The starting design is an antibody Fv directed at the ribonuclease P protein component of Bacillota.

Target: MEAANRLRKNEDFRKVYKEGNSIANKLLILYIKKNAFDYNRAGFTVSKKVGKSVIRSKVKRRMRESYRLNDSKLLQGYDLVFVARQGCNEATFQEIESALLHLIGKKKLLKK

Starting design: VH: QITLKESGPTLVKPTQTLTLTCTVSGFSLEDYNVHWIRQPPGKALEWLGVITMGGKKKYNAAFMSRLTITKDNSKNQVVLTMNNMDPVDTATYYCARRGVFILALDYWGQGTLVTVSS VL: DIQMTQSPSSLSASVGDRVTITCKASQDIYNILAWYQQKPGKAPKLLIYDASIRETGVPDRFSGSGYGTDFTFTISSLQPEDIATYFCQQGNEFPYTFGQGTKLEIK

Predicted complex (target, then binder):
Amino acid sequence: MEAANRLRKNEDFRKVYKEGNSIANKLLILYIKKNAFDYNRAGFTVSKKVGKSVIRSKVKRRMRESYRLNDSKLLQGYDLVFVARQGCNEATFQEIESALLHLIGKKKLLKK
Amino acid sequence: QITLKESGPTLVKPTQTLTLTCTVSGFSLEDYNVHWIRQPPGKALEWLGVITMGGKKKYNAAFMSRLTITKDNSKNQVVLTMNNMDPVDTATYYCARRGVFILALDYWGQGTLVTVSS
Amino acid sequence: DIQMTQSPSSLSASVGDRVTITCKASQDIYNILAWYQQKPGKAPKLLIYDASIRETGVPDRFSGSGYGTDFTFTISSLQPEDIATYFCQQGNEFPYTFGQGTKLEIK
């Protein structure tokens, strides 16, 4: 995922959370905010309750990779923050990817 | 110590406007959403609405026409205004908070009973 | 709106008993369900979130399970201080909705 397409600053994550537009499923929470760009920016957060540092890093990488592989399918112009829920500590890559796409579909962010 | 406390009138006449203030301590209103919930005597809790950490509001459709939620971050206050009160609105009113990661209301105020009668 | 149906509405049990309360959602809420304890004249207290995760400081005798529409709350060994009303709440979508509550009494 290109650097311009990442949310990195704590300030930018807070702006998305402050929008208050969220949806969740078994594995993930998605926070979303319309941005002023013609491209999406994505951020990834893993709660300490998911596990220890090694587990949290693995889950974060899987979310990021799941997003990167599917970014081309998305409508553009949104800041997205994916938050891993506790169930991710035992989730496979395919389960995390499926959960990510499910939330995107529920928010109607898929291209036709 | 995290606290929320509701304050305002305990008796309101029909058709009057109720104003309740939730004063918070131990956390910032810029980091948490605050919800209003009420409980009529002997009945289930009813969610009224939320003001987000960014100041956006969502209301239960059943109350939307007469409900306003505002806040002042610097005063640590969230204000509920409910117009055109009716005896069926008699309830204990609570404020409660929710953060980003836990999808539940982790701290509640003790509640304030509001009686609506002539 | 998502309807939450809780049973039983009241329950009487002895100290040391296992207590089970159920909650059913009218549509899929995944595991986005919380359980609260409310003692007379006091604020609700969060016990369980995400259907099964105990909030910090909550004793091990309290547990929750379930996914989708059917949820269970259990007190493994009832204590005298557990006299309260217990209720579930779905957090999947607004408006948040609550079970009717279960009033728990000690014999």
């Amino acid at each position: 995922m290109e650097a311009a397409n990442r949310l990195r600053k704590n300030e930018d994550f807070r702006k998305v959370y402050k929008e208050g537009n969220s949806i969740a499923n078994k594995l993930l929470i998605l926070y979303i905010k319309k941005n002023a760009f013609d491209y999406n920016r994505a951020g990834f957060t893993v709660s300490k309750k998911v596990g220890k540092s090694v587990i949290r890093s693995k889950v974060k990488r899987r979310m990021r990779e799941s997003y990167r592989l599917n970014d081309s399918k998305l409508l553009q112009g949104y800041d997205l923050v994916f938050v891993a829920r506790q169930g991710c500590n035992e989730a496979t890559f395919q389960e995390i990817e499926s959960a990510l796409l499910h939330l995107i579909g529920k928010k109607k962010l898929l291209k036709k | 110590q995290i606290t929320l406390k509701e304050s305002g009138p305990t008796l309101v006449k029909p058709t009057q406007t109720l104003t309740l203030t939730c004063t918070v301590s131990g956390f910032s209103l810029e980091d948490y959403n605050v919800h209003w919930i009420r409980q009529p005597p002997g009945k289930a809790l009813e969610w009224l609405g939320v003001i987000t950490m960014g100041g956006k509001k969502k209301y239960n459709a059943a109350f939307m026409s007469r409900l306003t939620i505002t806040k002042d971050n610097s005063k640590n206050q969230v204000v509920l205004t409910m117009n055109n009160m009716d005896p069926v609105d008699t309830a204990t009113y609570y404020c409660a908070r929710r953060g980003v990661f836990i999808l539940a209301l982790d701290y509640w105020g003790q509640g304030t009973l509001v009686t609506v009668s002539s | 709106d998502i309807q939450m149906t809780q049973s039983p509405s009241s329950l009487s049990a002895s100290v040391g008993d296992r207590v089970t309360i159920t909650c059913k959602a009218s549509q899929d809420i995944y595991n986005i369900l919380a359980w609260y304890q409310q003692k007379p004249g006091k604020a609700p207290k969060l016990l369980i979130y995400d259907a099964s995760i105990r909030e910090t400081g909550v004793p091990d005798r309290f547990s929750g399970s379930g996914y989708g529409t059917d949820f269970t709350f259990t007190i493994s060994s009832l204590q005298p201080e557990d006299i309260a009303t217990y209720f579930c709440q779905q957090g999947n979508e607004f408006p948040y909705t609550f079970g009717q509550g279960t009033k728990l009494e000690i014999k």

All structures and binding outcomes here are computer predictions, not measurements. Residues are numbered sequentially along each chain, not by an antibody scheme.

CDR-H3 lies across the target's strands: heavy-chain V100, F101 and L103 cover target I29, Y31, T45 and V83, and heavy-chain R98 hydrogen-bonds to target Y31. CDR-H2 meets the target helix bearing Y17, K18 and E19. Light-chain Y30, I32 and Y67 rest against the target stretch from A24 to K26, while light-chain N31 and D50 engage target R85. Each round mutates the parent sequence, meaning the best design so far.

Round 1 makes heavy-chain G54S in CDR-H2, where the glycine only grazes target K18. Against the parent sequence, G54S is predicted to lose on binding by a wide margin. The variant cannot be placed reliably on the target. The loop may need glycine's backbone freedom, or may lack room for a side chain so near the helix.

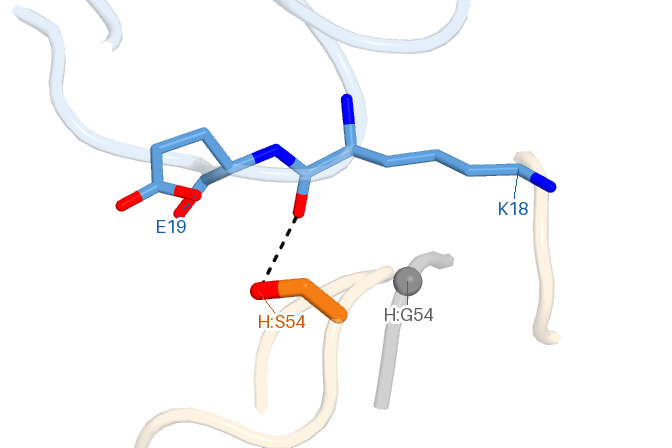
Heavy-chain G54S near target K18 and E19, with the old residue in gray, the new one in orange and target residues in blue. These views use one predicted model apiece and draw its polar contacts as dashes; the text follows the consensus of the predictions, so the two can differ.

Round 2 tries heavy-chain E30Y in CDR-H1, replacing a glutamate in marginal contact with target K18. Predicted binding deteriorates. No dependable complex emerges, but an acidic residue plausibly suits a helix carrying target R14 and K18, and tyrosine gives up that charge.

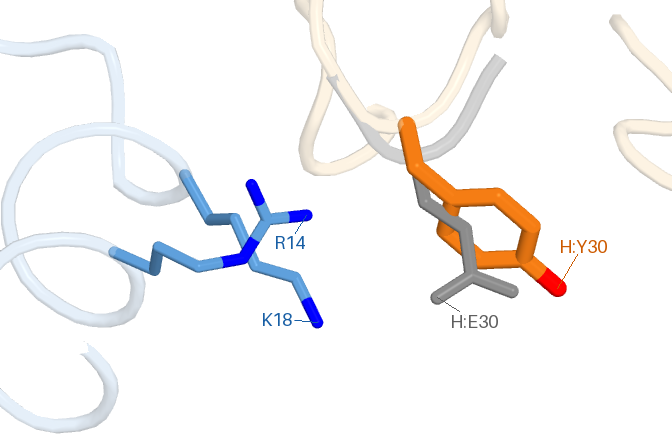
Heavy-chain E30Y beside target R14 and K18.

Round 3 makes light-chain N31D in CDR-L1, where the asparagine hydrogen-bonds to target R85. For this variant, expected binding is weaker than the parent sequence's. Its pose is uncertain, so contacts cannot explain the result. Light-chain D50 already pairs with that arginine, and another carboxylate nearby may cost more in repulsion and desolvation than it returns.

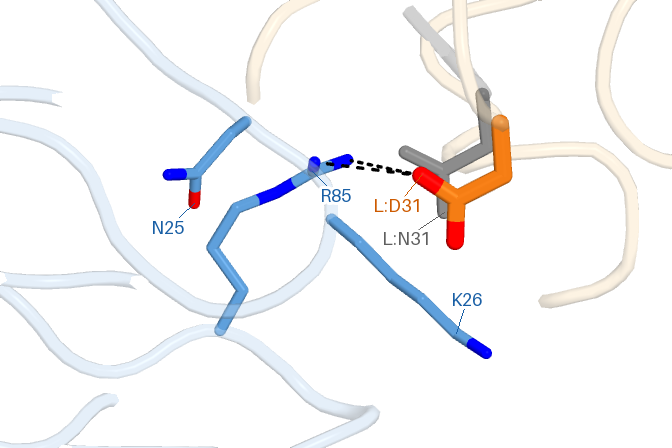
Light-chain N31D with target N25, K26 and R85.

Round 4 changes the next residue with light-chain I32D, removing an isoleucine that rests on target A24. The variant is predicted to bind far less strongly. It has no well-defined placement, and the likely trouble is putting a charge, which needs water or a partner, into a nonpolar contact.

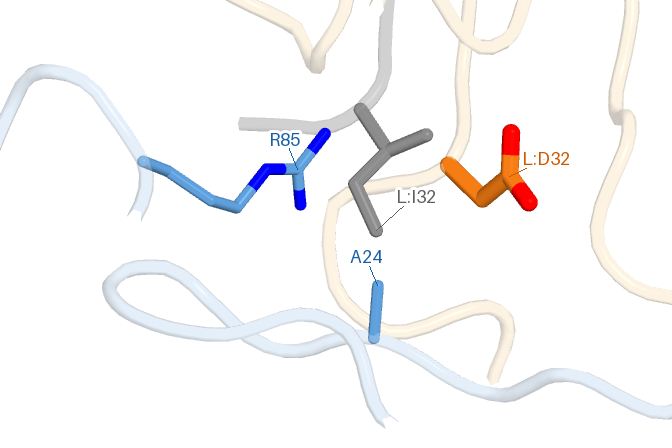
Light-chain I32D next to target A24 and R85.

Round 5 makes heavy-chain K56Y in CDR-H2, where the lysine forms a salt bridge with target E19. The mutation boosts predicted affinity, and this variant becomes the parent sequence. The tyrosine lies against target K18 and E19, heavy-chain T52 now touches target E19, and heavy-chain G54 gains a backbone-to-backbone hydrogen bond with target K18. A broad ring appears to seat the loop on the helix better than a flexible ion pair does.

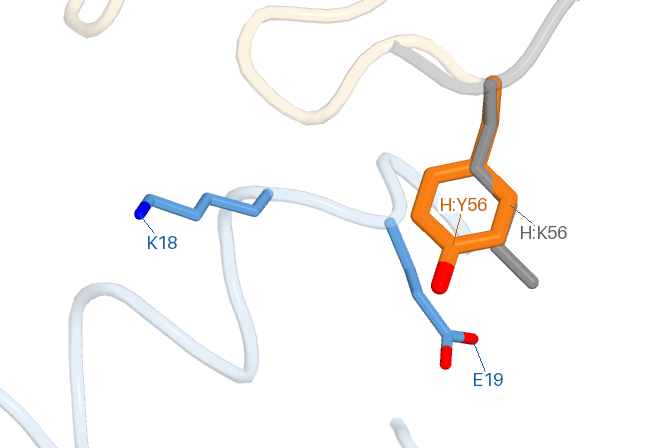
Heavy-chain K56Y alongside target K18 and E19.

Round 6 tries heavy-chain M53Y in the same loop, where the methionine nestles against target Y17 and K18. M53Y loses heavily to the parent sequence on predicted binding. The modelled pose is unreliable, though a rigid ring may simply not fit where a flexible chain does.

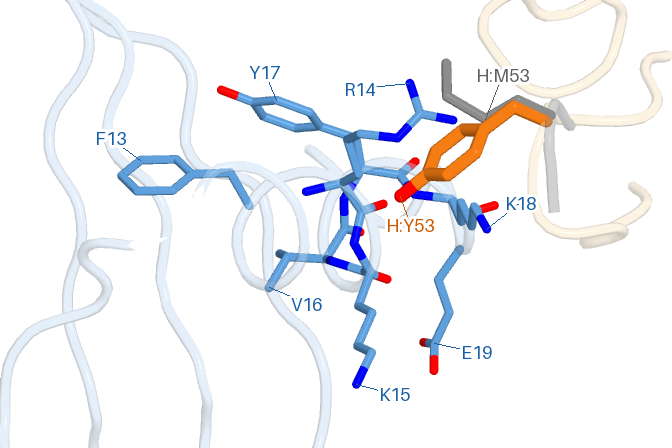
Heavy-chain M53Y laid onto the parent sequence's pose, with target F13 through E19.

Round 7 makes heavy-chain M53G, removing the side chain that meets target Y17 and K18. Computed binding deteriorates sharply, and again no trustworthy pose results. Glycine offers nothing to pack and may loosen the loop. Together, the two substitutions suggest a space that must be filled, but by something slender and adaptable.

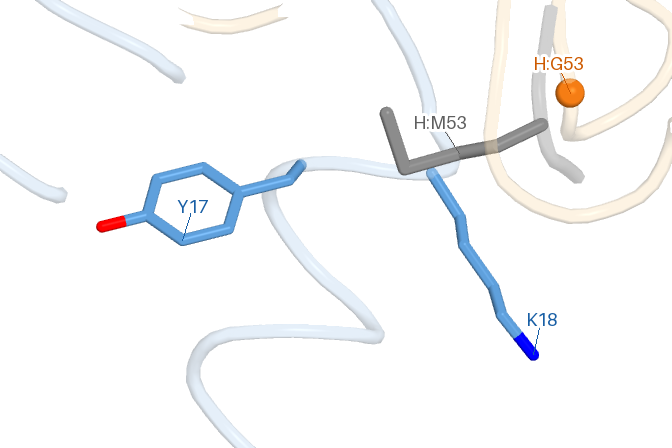
Heavy-chain M53G facing target Y17 and K18.

Round 8 makes heavy-chain K58G, further along CDR-H2, where the lysine just brushes target G20 and N21. Binding is expected to be weaker than the parent sequence's. The glycine makes no lasting contact. Light-chain N31 now touches target K26, but heavy-chain T52 leaves target E19 and light-chain Y49 loses a hydrogen bond to target K49. The lysine may matter indirectly, by helping the loop hold its shape.

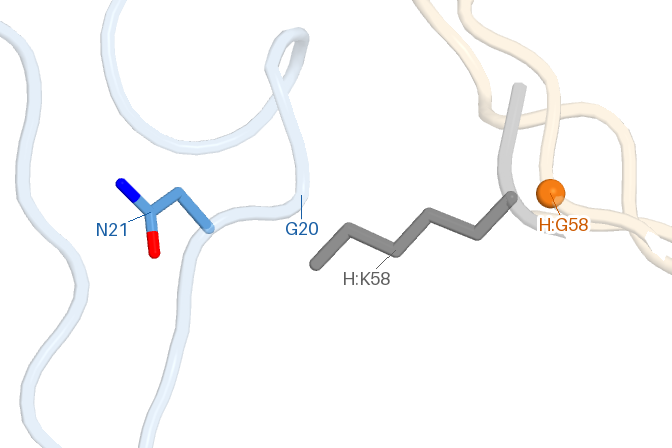
Heavy-chain K58G near target G20 and N21.

Round 9 tries light-chain Y30T in CDR-L1, where the ring leans on target N25. The variant is predicted to bind much less strongly. Threonine has no stable hold on the target. Although heavy-chain E30 gains a salt bridge to target R14, heavy-chain T52 loses its packing and heavy-chain G54 its backbone hydrogen bond. The tyrosine's reach may therefore help orient the whole Fv.

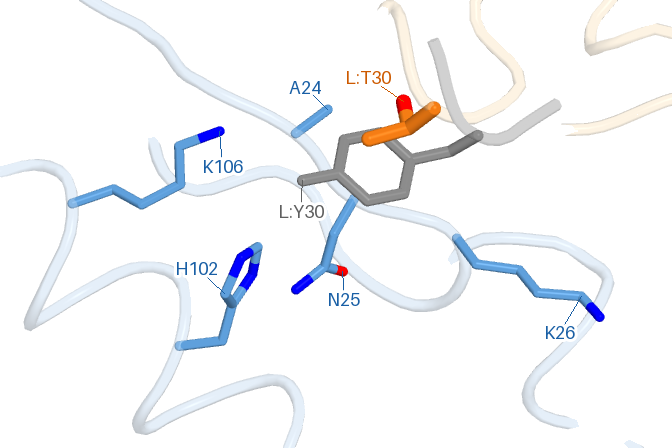
Light-chain Y30T with target A24, N25, K26, H102 and K106.

Round 10 makes heavy-chain Y56R, replacing the ring that covers target K18 and E19. The mutation compromises modelled affinity, so tyrosine stays. Arginine touches target E19 and forms a salt bridge with it, but does not cover target K18. The contacts of heavy-chain T52 with target E19 and light-chain Y49 with target K49 also go. With both lysine and arginine behind tyrosine, ring packing seems worth more here than charge pairing.

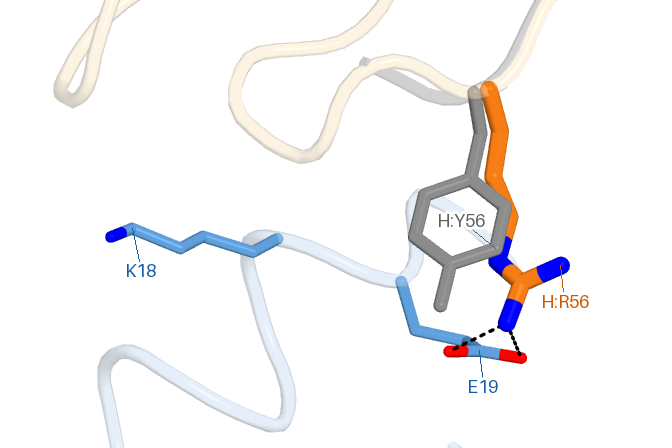
Heavy-chain Y56R beside target K18 and E19.

Round 11 makes heavy-chain L103W in CDR-H3, where the leucine sits against target I29 and R85. Against the parent sequence, L103W is expected to lose a great deal of binding. No convincing complex is obtained; the indole is plausibly too large for the space over the strands.

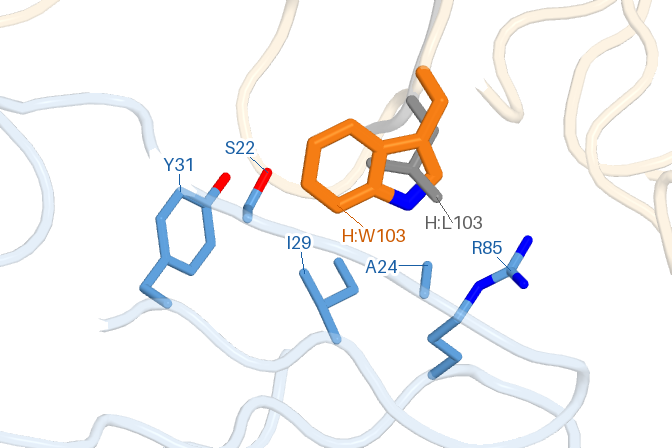
Heavy-chain L103W laid onto the parent sequence's pose, with target S22, A24, I29, Y31 and R85.

Round 12 tries heavy-chain I102D, at a CDR-H3 isoleucine with no persistent target contact. Predicted binding improves, and I102D joins K56Y in the parent sequence. The aspartate forms a salt bridge with target K49, which loses its hydrogen bond to light-chain Y49. Heavy-chain F101 gains contact with target Y17, while heavy-chain T52 and V100 stop packing against target E19 and Y31, respectively. Turning an unused hydrophobic side chain into a charge partner apparently outweighs those losses.

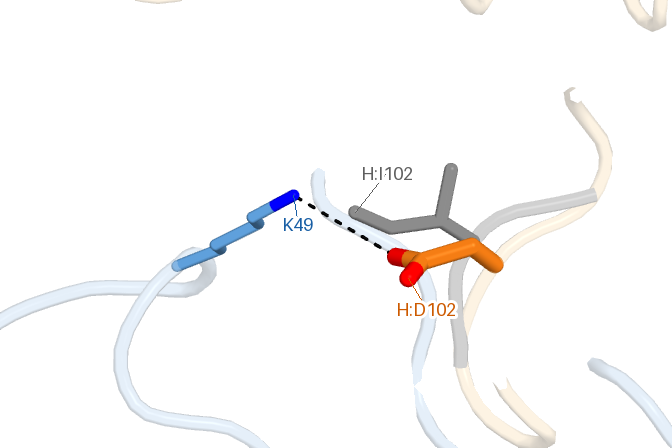
Heavy-chain I102D with target K49.

Round 13 makes heavy-chain L103F, returning to the leucine that contacts target I29 and R85. We'd expect weaker binding than the parent sequence's. Phenylalanine keeps target I29 but trades target R85 for A24. Heavy-chain V100 regains its packing against target Y31, while heavy-chain R98 loses its hydrogen bond to that residue. As with tryptophan, aromatic bulk seems to disturb the loop's fit, though less severely.

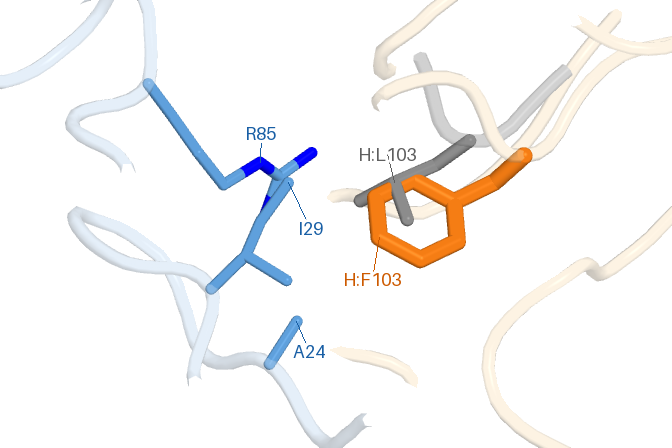
Heavy-chain L103F among target A24, I29 and R85.

Round 14 makes heavy-chain F101L in CDR-H3, where the ring contacts target Y17, T45 and V83. The variant is predicted to bind more strongly, and it becomes the parent sequence. Leucine keeps target T45 and V83, drops target Y17 and adds nothing, so the contacts do not explain the gain. A smaller aliphatic side chain may settle more easily onto these β-branched residues.

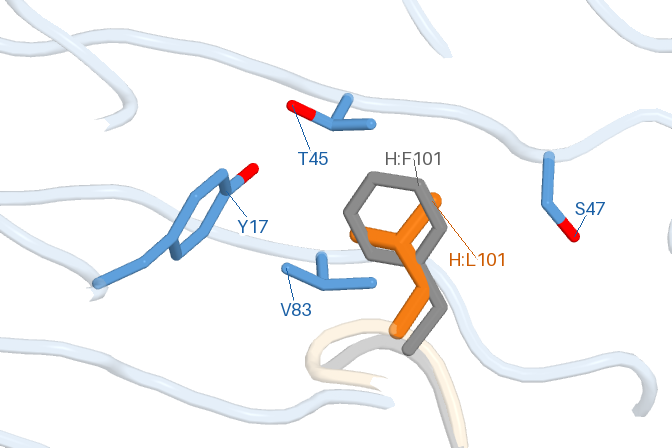
Heavy-chain F101L with target Y17, T45, S47 and V83.

Round 15 tries light-chain F94L in CDR-L3, where the phenylalanine does not consistently reach the target. The mutation is predicted to leave affinity about the same, and it is not carried forward. Leucine makes no sustained contact either, although light-chain Y49 now rests against target K49. The position appears peripheral to the interface.

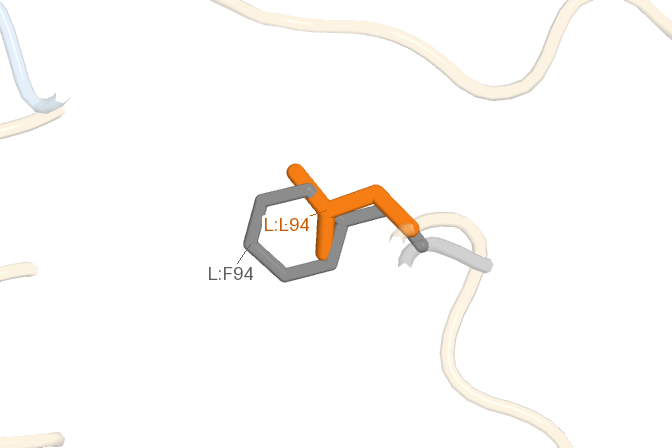
Light-chain F94L, with no target residue close enough to be drawn.

The best design overall comes from round 14 and carries heavy-chain K56Y/F101L/I102D, with the light chain unchanged. Its predicted binding is far better than the starting design's, and its interface is modelled with confidence.

Final design: VH: QITLKESGPTLVKPTQTLTLTCTVSGFSLEDYNVHWIRQPPGKALEWLGVITMGGYKKYNAAFMSRLTITKDNSKNQVVLTMNNMDPVDTATYYCARRGVLDLALDYWGQGTLVTVSS VL: DIQMTQSPSSLSASVGDRVTITCKASQDIYNILAWYQQKPGKAPKLLIYDASIRETGVPDRFSGSGYGTDFTFTISSLQPEDIATYFCQQGNEFPYTFGQGTKLEIK

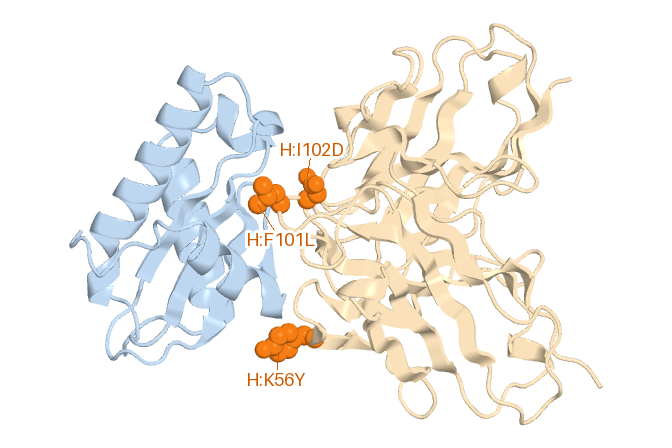
The whole final complex, with the target in pale blue, the binder in pale orange and the side chains of heavy-chain K56Y/F101L/I102D as orange spheres.

Over the target's strands, the predictions favor medium-sized aliphatic side chains: heavy-chain L101 on target T45 and V83, and heavy-chain L103 on target A24, I29 and R85. Aromatic rings fare worse at both. Between them, heavy-chain position 102 benefits from an acid facing target K49. Heavy-chain R98 and the V100 backbone hydrogen-bond to target Y31, though neither position is tested.

Along the target helix from R14 to E19, the favored heavy-chain arrangement is a flexible methionine at 53, glycine at 54 and a tyrosine ring at 56, with E30 and K58 retained. On the light chain, the predictions favor aromatic Y30 against target N25 and H102, nonpolar I32 on target A24, and neutral N31 beside the salt bridge from D50 to target R85.

They argue against adding bulk at heavy-chain 53, 54 or 103, and against trimming heavy-chain M53 or light-chain Y30. A nearby opposite charge is also not reason enough to add one: aspartate helps predicted binding where it replaces an idle side chain, but hurts at light-chain 31 and 32, where it replaces residues already engaged with the target.